Researcher: The target is an SH3 domain-containing protein from Pleosporales.

Target sequence: MSNTPRRPRLQPRPIRVKAIHAFSAQRSSELSLSPGDEIVVCEINEIGWTFGRCLANGRSGWFPITYTEDVGVEMTLERL

Starting nanobody, numbered sequentially along the chain: QVQLVESGGGSAQPGGSLRLSCAVSGSISIILRLGWFRQAPGKQRELVARIRNLDDSTNYADSVKGRFTISRDNGWNTVYLQSNSLKPEDSAVYYCNVRAVLSSTPGIDYYWGQGTQVTVSS

Folding the sequences together gives this model.
Amino acid sequence: MSNTPRRPRLQPRPIRVKAIHAFSAQRSSELSLSPGDEIVVCEINEIGWTFGRCLANGRSGWFPITYTEDVGVEMTLERL
Amino acid sequence: QVQLVESGGGSAQPGGSLRLSCAVSGSISIILRLGWFRQAPGKQRELVARIRNLDDSTNYADSVKGRFTISRDNGWNTVYLQSNSLKPEDSAVYYCNVRAVLSSTPGIDYYWGQGTQVTVSS
């Protein structure tokens, strides 16, 4: 007889995403993506445009979140 | 906020089929990814199948390839898992999962359903 497995309520973690599709910036405010780029997400608006910083080159800008995937897919299994 | 409600679980004989459904509702702006995970007693929860918004690309656990098919409706309100050629090792609680952008509080988050039991006789 054991309790349902518990995960501590964690503080918000910085969101990191990885590009899964190329995106070419159309404006200076946007961040171009190459597949495999890892980006630290700073902000996302309600329609999915996301501001972040690419770790490989240090550039920042807006990009579409749908062109990315979360980093560490296995880590999502521990959110219970 | 966001609710996921699974259905379609139950008992099956080896070689049988079940179709799982997950109804997704709530203050969601964009569904990024929908998927099915499962957890057998004493084991870690594992990915079964998922489908991505960008291009409808799918990923399957090796143990279910060729037997299970994930699909969704046009509006991303429901995700399905057609589970064919069931085996006793497929017995588990199956959970629906969503990765989404929320409309009421901008941010990316993950939500889980309550789970539905699938039991395949040995």
């Amino acid at each position: 007889m054991s309790n349902t497995p518990r995960r501590p309520r964690l503080q918000p973690r910085p969101i990191r995403v990885k590009a899964i599709h190329a995106f070419s910036a159309q404006r200076s405010s946007e961040l171009s993506l190459s597949p495999g780029d890892e980006i630290v997400v700073c902000e996302i608006n309600e329609i999915g445009w996301t501001f972040g910083r690419c770790l490989a080159n240090g550039r920042s800008g807006w990009f579409p979140i749908t062109y990315t995937e979360d980093v560490g897919v296995e880590m999502t299994l521990e959110r219970l | 906020q966001v609710q996921l409600v699974e259905s379609g679980g139950g008992s099956a004989q080896p070689g049988g089929s079940l179709r799982l459904s997950c109804a997704v509702s709530g203050s969601i702006s964009i569904i990024l990814r929908l998927g099915w995970f499962r957890q057998a007693p004493g084991k870690q929860r594992e990915l079964v199948a998922r489908i991505r918004n960008l291009d409808d690309s799918t990923n399957y656990a090796d143990s279910v390839k060729g037997r299970f098919t994930i699909s969704r409706d046009n509006g991303w309100n429901t995700v399905y898992l057609q589970s064919n050629s069931l085996k006793p090792e497929d017995s588990a609680v199956y959970y629906c999962n969503v990765r989404a952008v929320l409309s009421s509080t901008p941010g990316i988050d993950y939500y889980w359903g309550q789970g539905t039991q699938v039991t395949v006789s040995s």

Modeller: All structures and binding effects here are computed rather than measured.

Researcher: What does G107P do in the nanobody's CDR3?

Modeller: Predicted affinity falls. The glycine only grazes the target's I44, and with proline the model cannot place the binder reliably. Proline may restrict a backbone shape the loop needs.

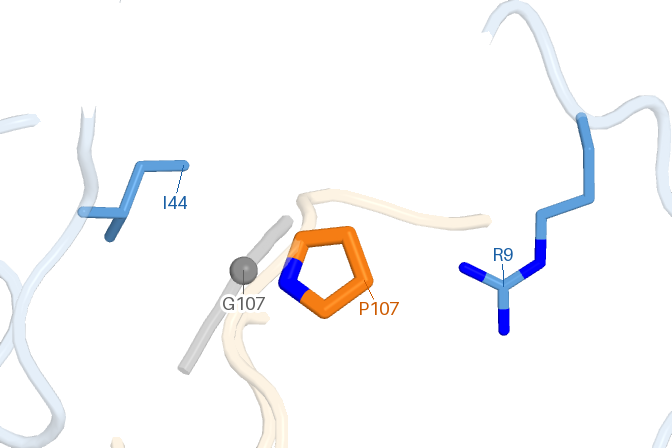
G107P near target R9 and I44, with the old side chain gray, the new one orange and target residues blue. Dashes in these pictures mark polar contacts in a single prediction; a bond that most other predictions lack is treated as absent in the text.

Researcher: And S29D in CDR1, together with G107S?

Modeller: The predicted effect is strongly negative, leaving no dependable pose. S29 loses its hydrogen bond to the backbone of target E46. Aspartate might be repelled by that glutamate, though G107S could contribute too.

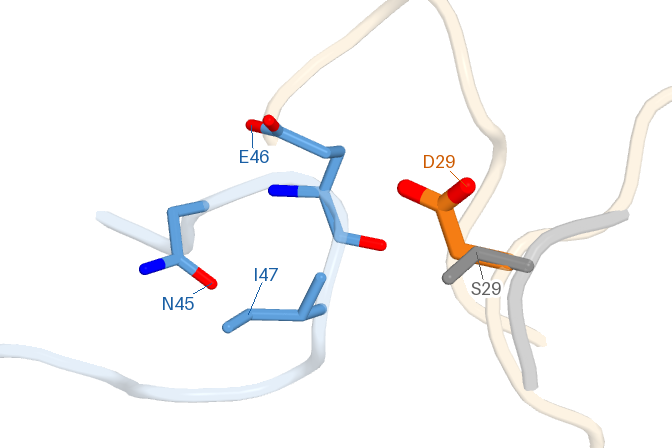
S29D laid onto the earlier pose, near target N45, E46 and I47.

Researcher: How does I30L in CDR1 fare?

Modeller: It scores level with the start, which we keep. Isoleucine rests against target I47, whereas leucine only skims that area. The pose shifts, and binder L32 and P106 lose contact with target T66 and N45 respectively, at no clear predicted cost.

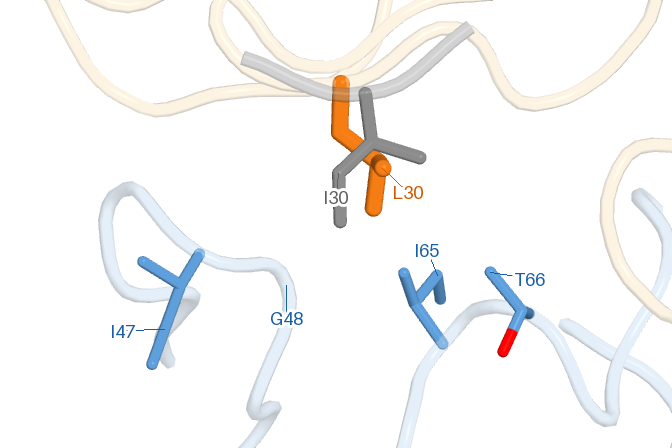
I30L beside target I47, G48, I65 and T66.

Researcher: What about R52F in CDR2?

Modeller: It scores below the start, and its placement is uncertain. The arginine lies against target I20 and forms a salt bridge with E69. Phenylalanine offers that carboxylate neither a charge nor a hydrogen bond donor, which may explain the drop.

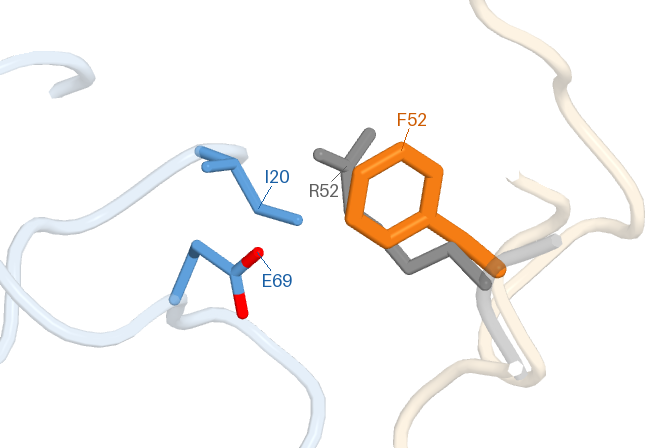
R52F beside target I20 and E69.

Researcher: Suppose we combine R52W with G107T?

Modeller: Predicted affinity rises, making this the best design so far. W52 replaces the salt bridge to target E69 with a hydrogen bond, which its ring NH can donate and phenylalanine cannot. T107, like glycine, just brushes target I44. The pose shifts, bringing binder R99 against target E69 and into a hydrogen bond with the T68 backbone. Neither edit can be credited alone.

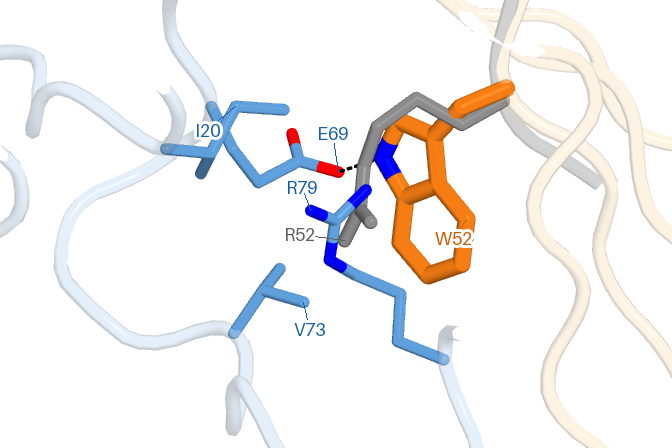
R52W among target I20, E69, V73 and R79.

Researcher: Building on that, what do T58N in CDR2 and Y110L in CDR3 do?

Modeller: Predicted affinity falls sharply, and no convincing complex emerges. T58 has no lasting target contact, but Y110 leans on target D70 and hydrogen bonds to it. Leucine's side chain cannot make that bond, so it is the likelier cause.

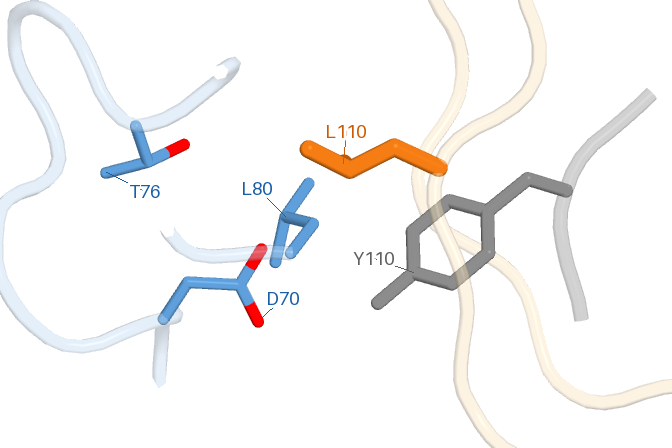
Y110L near target D70, T76 and L80.

Researcher: What happens with R99E and V101S in CDR3?

Modeller: The pair scores far below the best design so far, with no settled pose. R99 forms salt bridges with target E69 and D70, so glutamate would put like charges together. Serine also removes a small hydrophobic group near target I44 and I65, and the two effects cannot be separated.

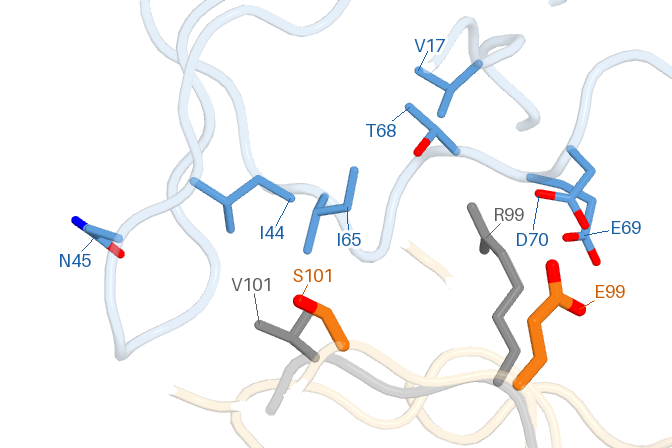
R99E and V101S laid onto the earlier pose, near target I44, I65, E69 and D70.

Researcher: And R33V in CDR1 with N59T in CDR2?

Modeller: The predicted effect is strongly negative, and the binder's position becomes unclear. R33 also pairs with target E69 and D70, which short, uncharged valine cannot do. N59 only grazes target T76 and E78, so I suspect the arginine loss.

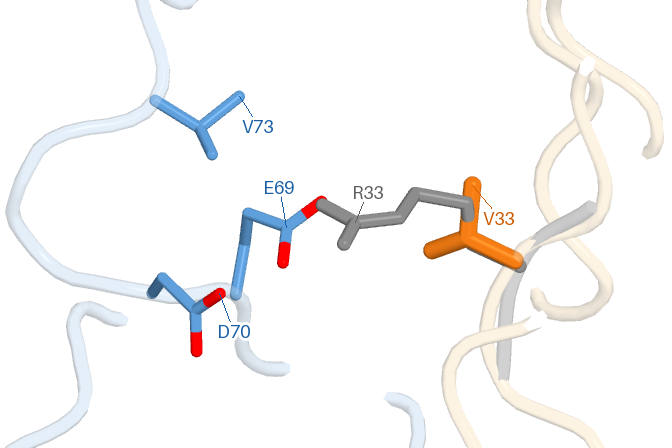
R33V laid onto the earlier pose, near target E69, D70 and V73.

Researcher: How about R33Y with L54K in CDR2?

Modeller: Predicted affinity falls steeply, without a trustworthy pose. Tyrosine lacks R33's charge, while lysine puts a charge where L54 nestles against target I20, H21 and Y67. Either could be costly.

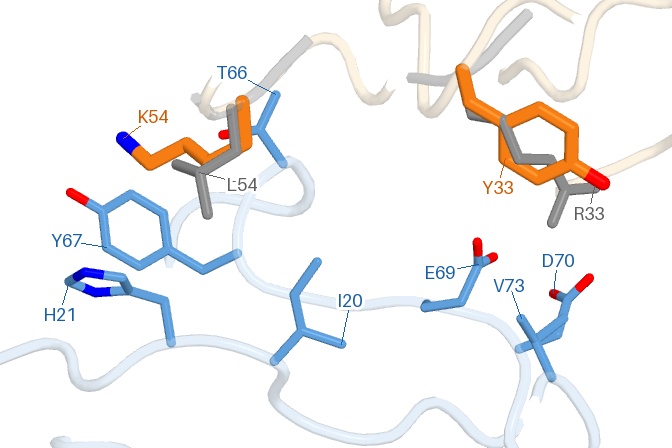
L54K and R33Y laid onto the earlier pose, near target I20, H21, Y67, E69 and D70.

Researcher: What do N53R in CDR2 and P106R in CDR3 give?

Modeller: This design scores above the best design so far and takes its place. R106 keeps proline's contacts with target N45 and E46, reaches I44, and adds a salt bridge to E46. R53, like the asparagine, only skims target T66. The pose shifts and binder R33 loses its bridge to target D70. The new charge pair plausibly helps, but neither edit is isolated.

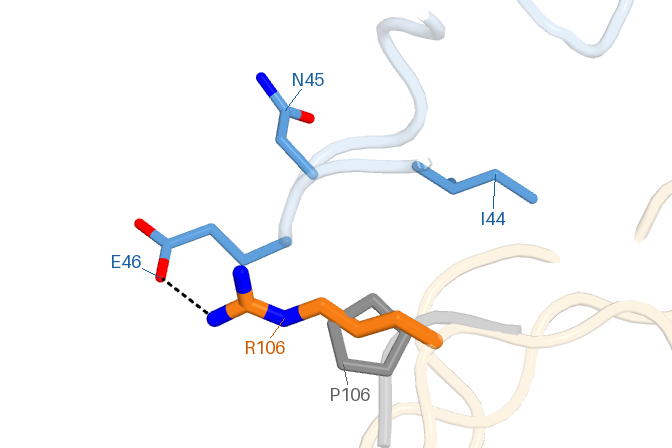
P106R beside target I44, N45 and E46.

Researcher: What is the effect of I108N in CDR3?

Modeller: It is strongly negative in the prediction, and the binder has no reliable placement. I108 sits against target I44 and I65. Polar asparagine is probably a poor partner for those hydrophobic side chains.

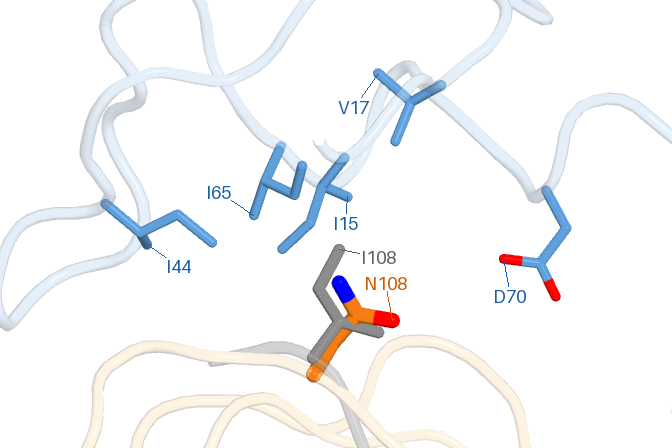
I108N laid onto the earlier pose, near target I15, V17, I44, I65 and D70.

Researcher: And S57R in CDR2?

Modeller: Predicted affinity rises, so we carry it forward. Serine hardly reaches target L77, whereas the longer arginine lies along target I20 and hydrogen bonds to its backbone. That seems to outweigh the bond from binder R99 to target T68, lost as the pose shifts.

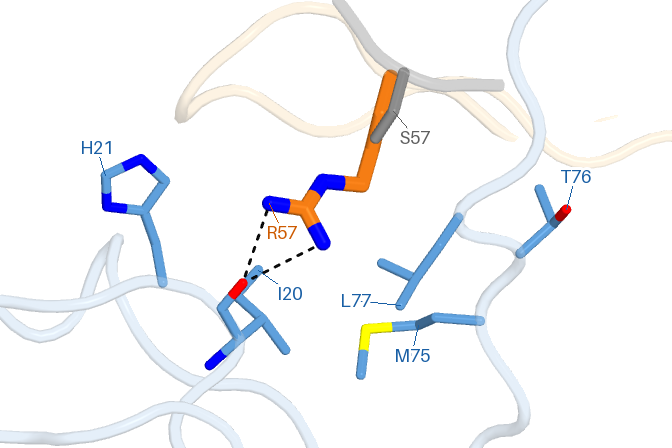
S57R near target I20, H21, M75, T76 and L77.

Researcher: How does I30L do now, paired with N59D?

Modeller: Predicted affinity is essentially unchanged, and neither edit is kept. Both isoleucine and leucine at 30 rest against target T66. N59 brushes target E74 and T76, and aspartate brushes only E74, so little changes at the interface.

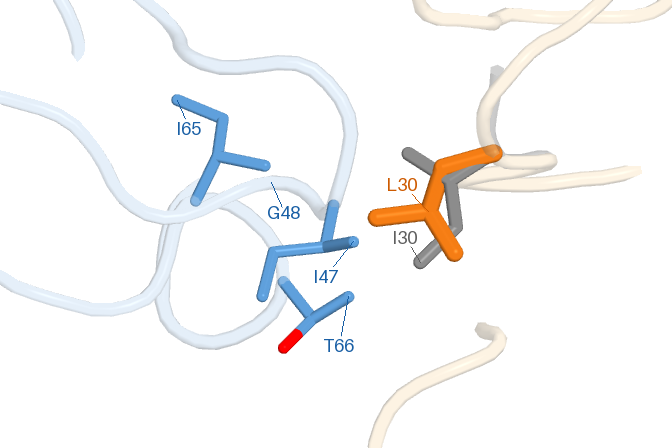
I30L near target I47, G48, I65 and T66, with the old binder laid onto the new pose.

Researcher: And L54V with N59D?

Modeller: It scores about level with the best design so far, which stays. Valine keeps target H21 and Y67 but trades I20 for T66, while D59 has no consistent contact. In the shifted pose, binder W52 meets target I20, binder D55 meets H21, and binder R99 regains its bond to T68. These gains may compensate for the shorter side chain.

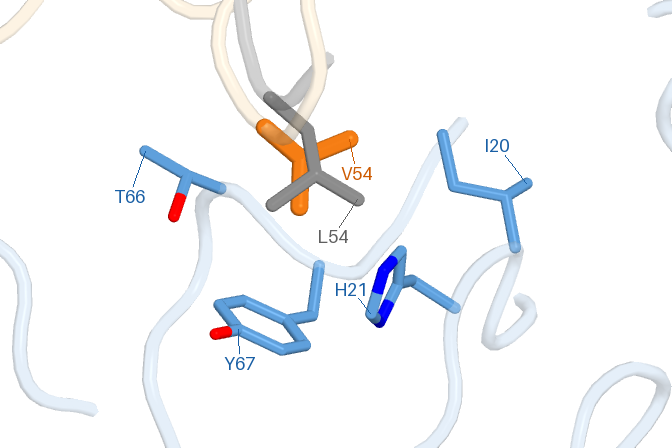
L54V beside target I20, H21, T66 and Y67.

Researcher: What does R50F in CDR2 do?

Modeller: Predicted affinity falls a long way. Arginine only grazes target V73, phenylalanine makes no stable contact, and the shifted pose brings binder R33 against target E69. These contacts don't explain the loss, though positive charge near an acidic surface might matter.

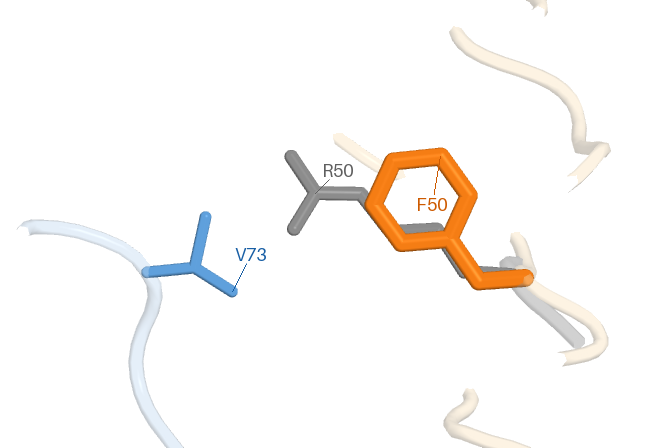
R50F near target V73.

Researcher: What about R33M by itself?

Modeller: It scores far below the best design so far, and the pose becomes unreliable. Methionine is long and flexible like arginine but cannot form the salt bridge to target E69. With the valine and tyrosine designs, this suggests that the charge matters here.

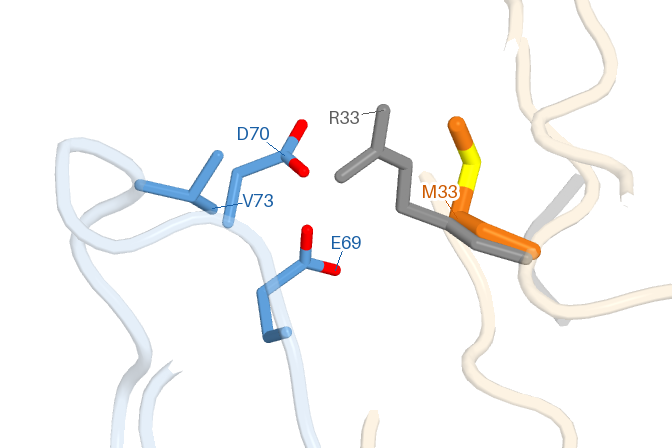
R33M laid onto the earlier pose, near target E69, D70 and V73.

Researcher: How do W52I and S104L in CDR3 fare together?

Modeller: The predicted effect is strongly negative. W52 hydrogen bonds to target E69 and lies against M75, whereas isoleucine only skims I20 and E69. Position 104 has no persistent contact either way. Binder R50 gains a salt bridge to E69 as the pose shifts, apparently too little to compensate. As with phenylalanine, the missing donor at 52 is a plausible cause, though S104L may contribute.

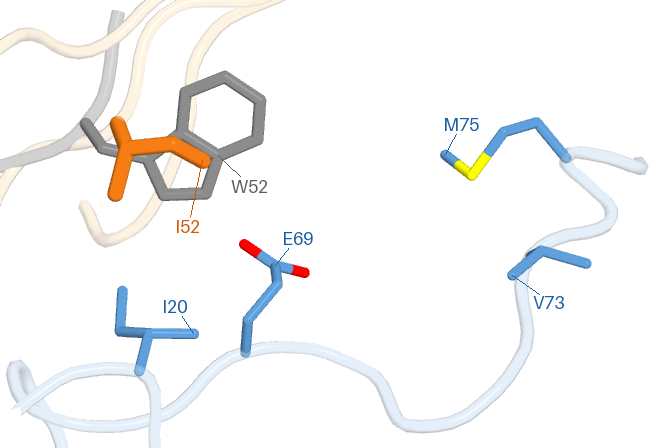
W52I among target I20, E69, V73 and M75.

Researcher: And N59D alone?

Modeller: Predicted affinity holds steady, so asparagine stays. Aspartate gives up a faint contact with target T76 and keeps one with E74. This peripheral position seems to tolerate the charge.

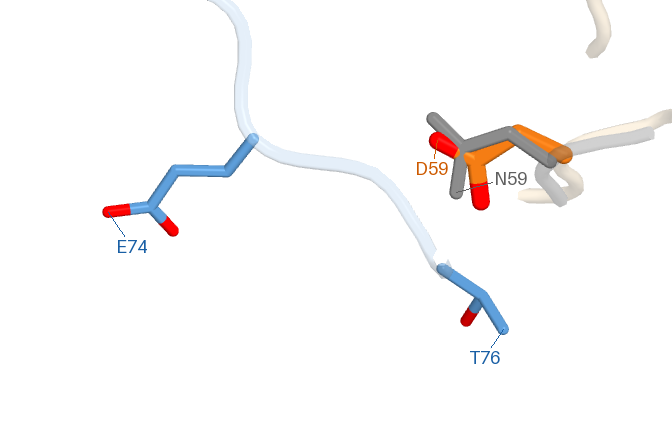
N59D near target E74 and T76.

Researcher: What happens with Y111G in CDR3?

Modeller: Predicted affinity rises, and the edit is kept. Neither residue has lasting contact with the target. The pose shifts, with binder R57 gaining target M75 and binder R106 losing target I44. Glycine may let the loop settle differently, but the contacts give no clear explanation.

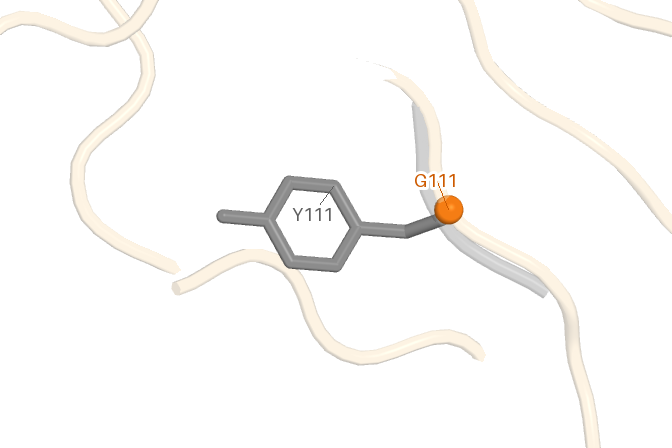
Y111G, with no target residue close enough to be drawn.

Researcher: Which design is best overall?

Modeller: The one carrying R52W, N53R, S57R, P106R, G107T and Y111G. It scores far above the start, with a confidently predicted interface.

Its sequence: QVQLVESGGGSAQPGGSLRLSCAVSGSISIILRLGWFRQAPGKQRELVARIWRLDDRTNYADSVKGRFTISRDNGWNTVYLQSNSLKPEDSAVYYCNVRAVLSSTRTIDYGWGQGTQVTVSS

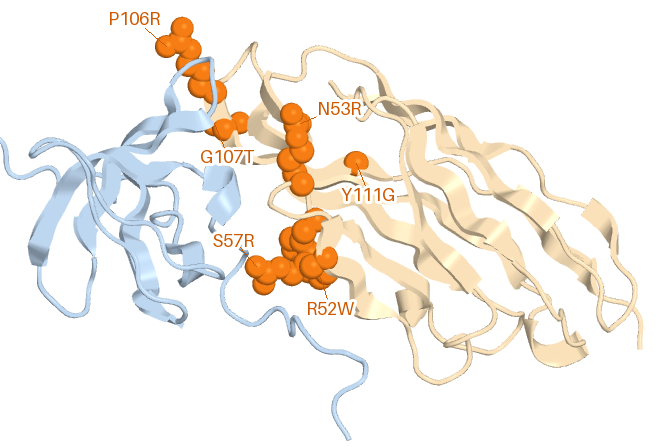
The final complex, target pale blue and binder pale orange, with side chains that differ from the start as orange spheres.

Researcher: So what does this target want from a binder?

Modeller: The predictions favor positive charge and hydrogen bond donors around the target's E69 and D70: arginine at binder positions 33 and 99, tryptophan at 52 and tyrosine at 110. At target E46, they favor binder R106 for a salt bridge and S29 for a backbone hydrogen bond, while binder R57 bonds to the backbone of target I20.

They also favor hydrophobic side chains, with binder I108 and V101 at target I44, binder I30 and L32 around target I65 and T66, and leucine or valine at 54 against target H21 and Y67. Positions 30 and 59 tolerate the swaps tried, and glycine is preferred to tyrosine at 111.

The predictions argue against neutralizing R33, or making the edits R50F, I108N or G107P, or leaving position 52 without a donor. Acidic residues at 29 or 99, lysine at 54 and leucine at 110 also look unfavorable, though each appears only alongside another edit.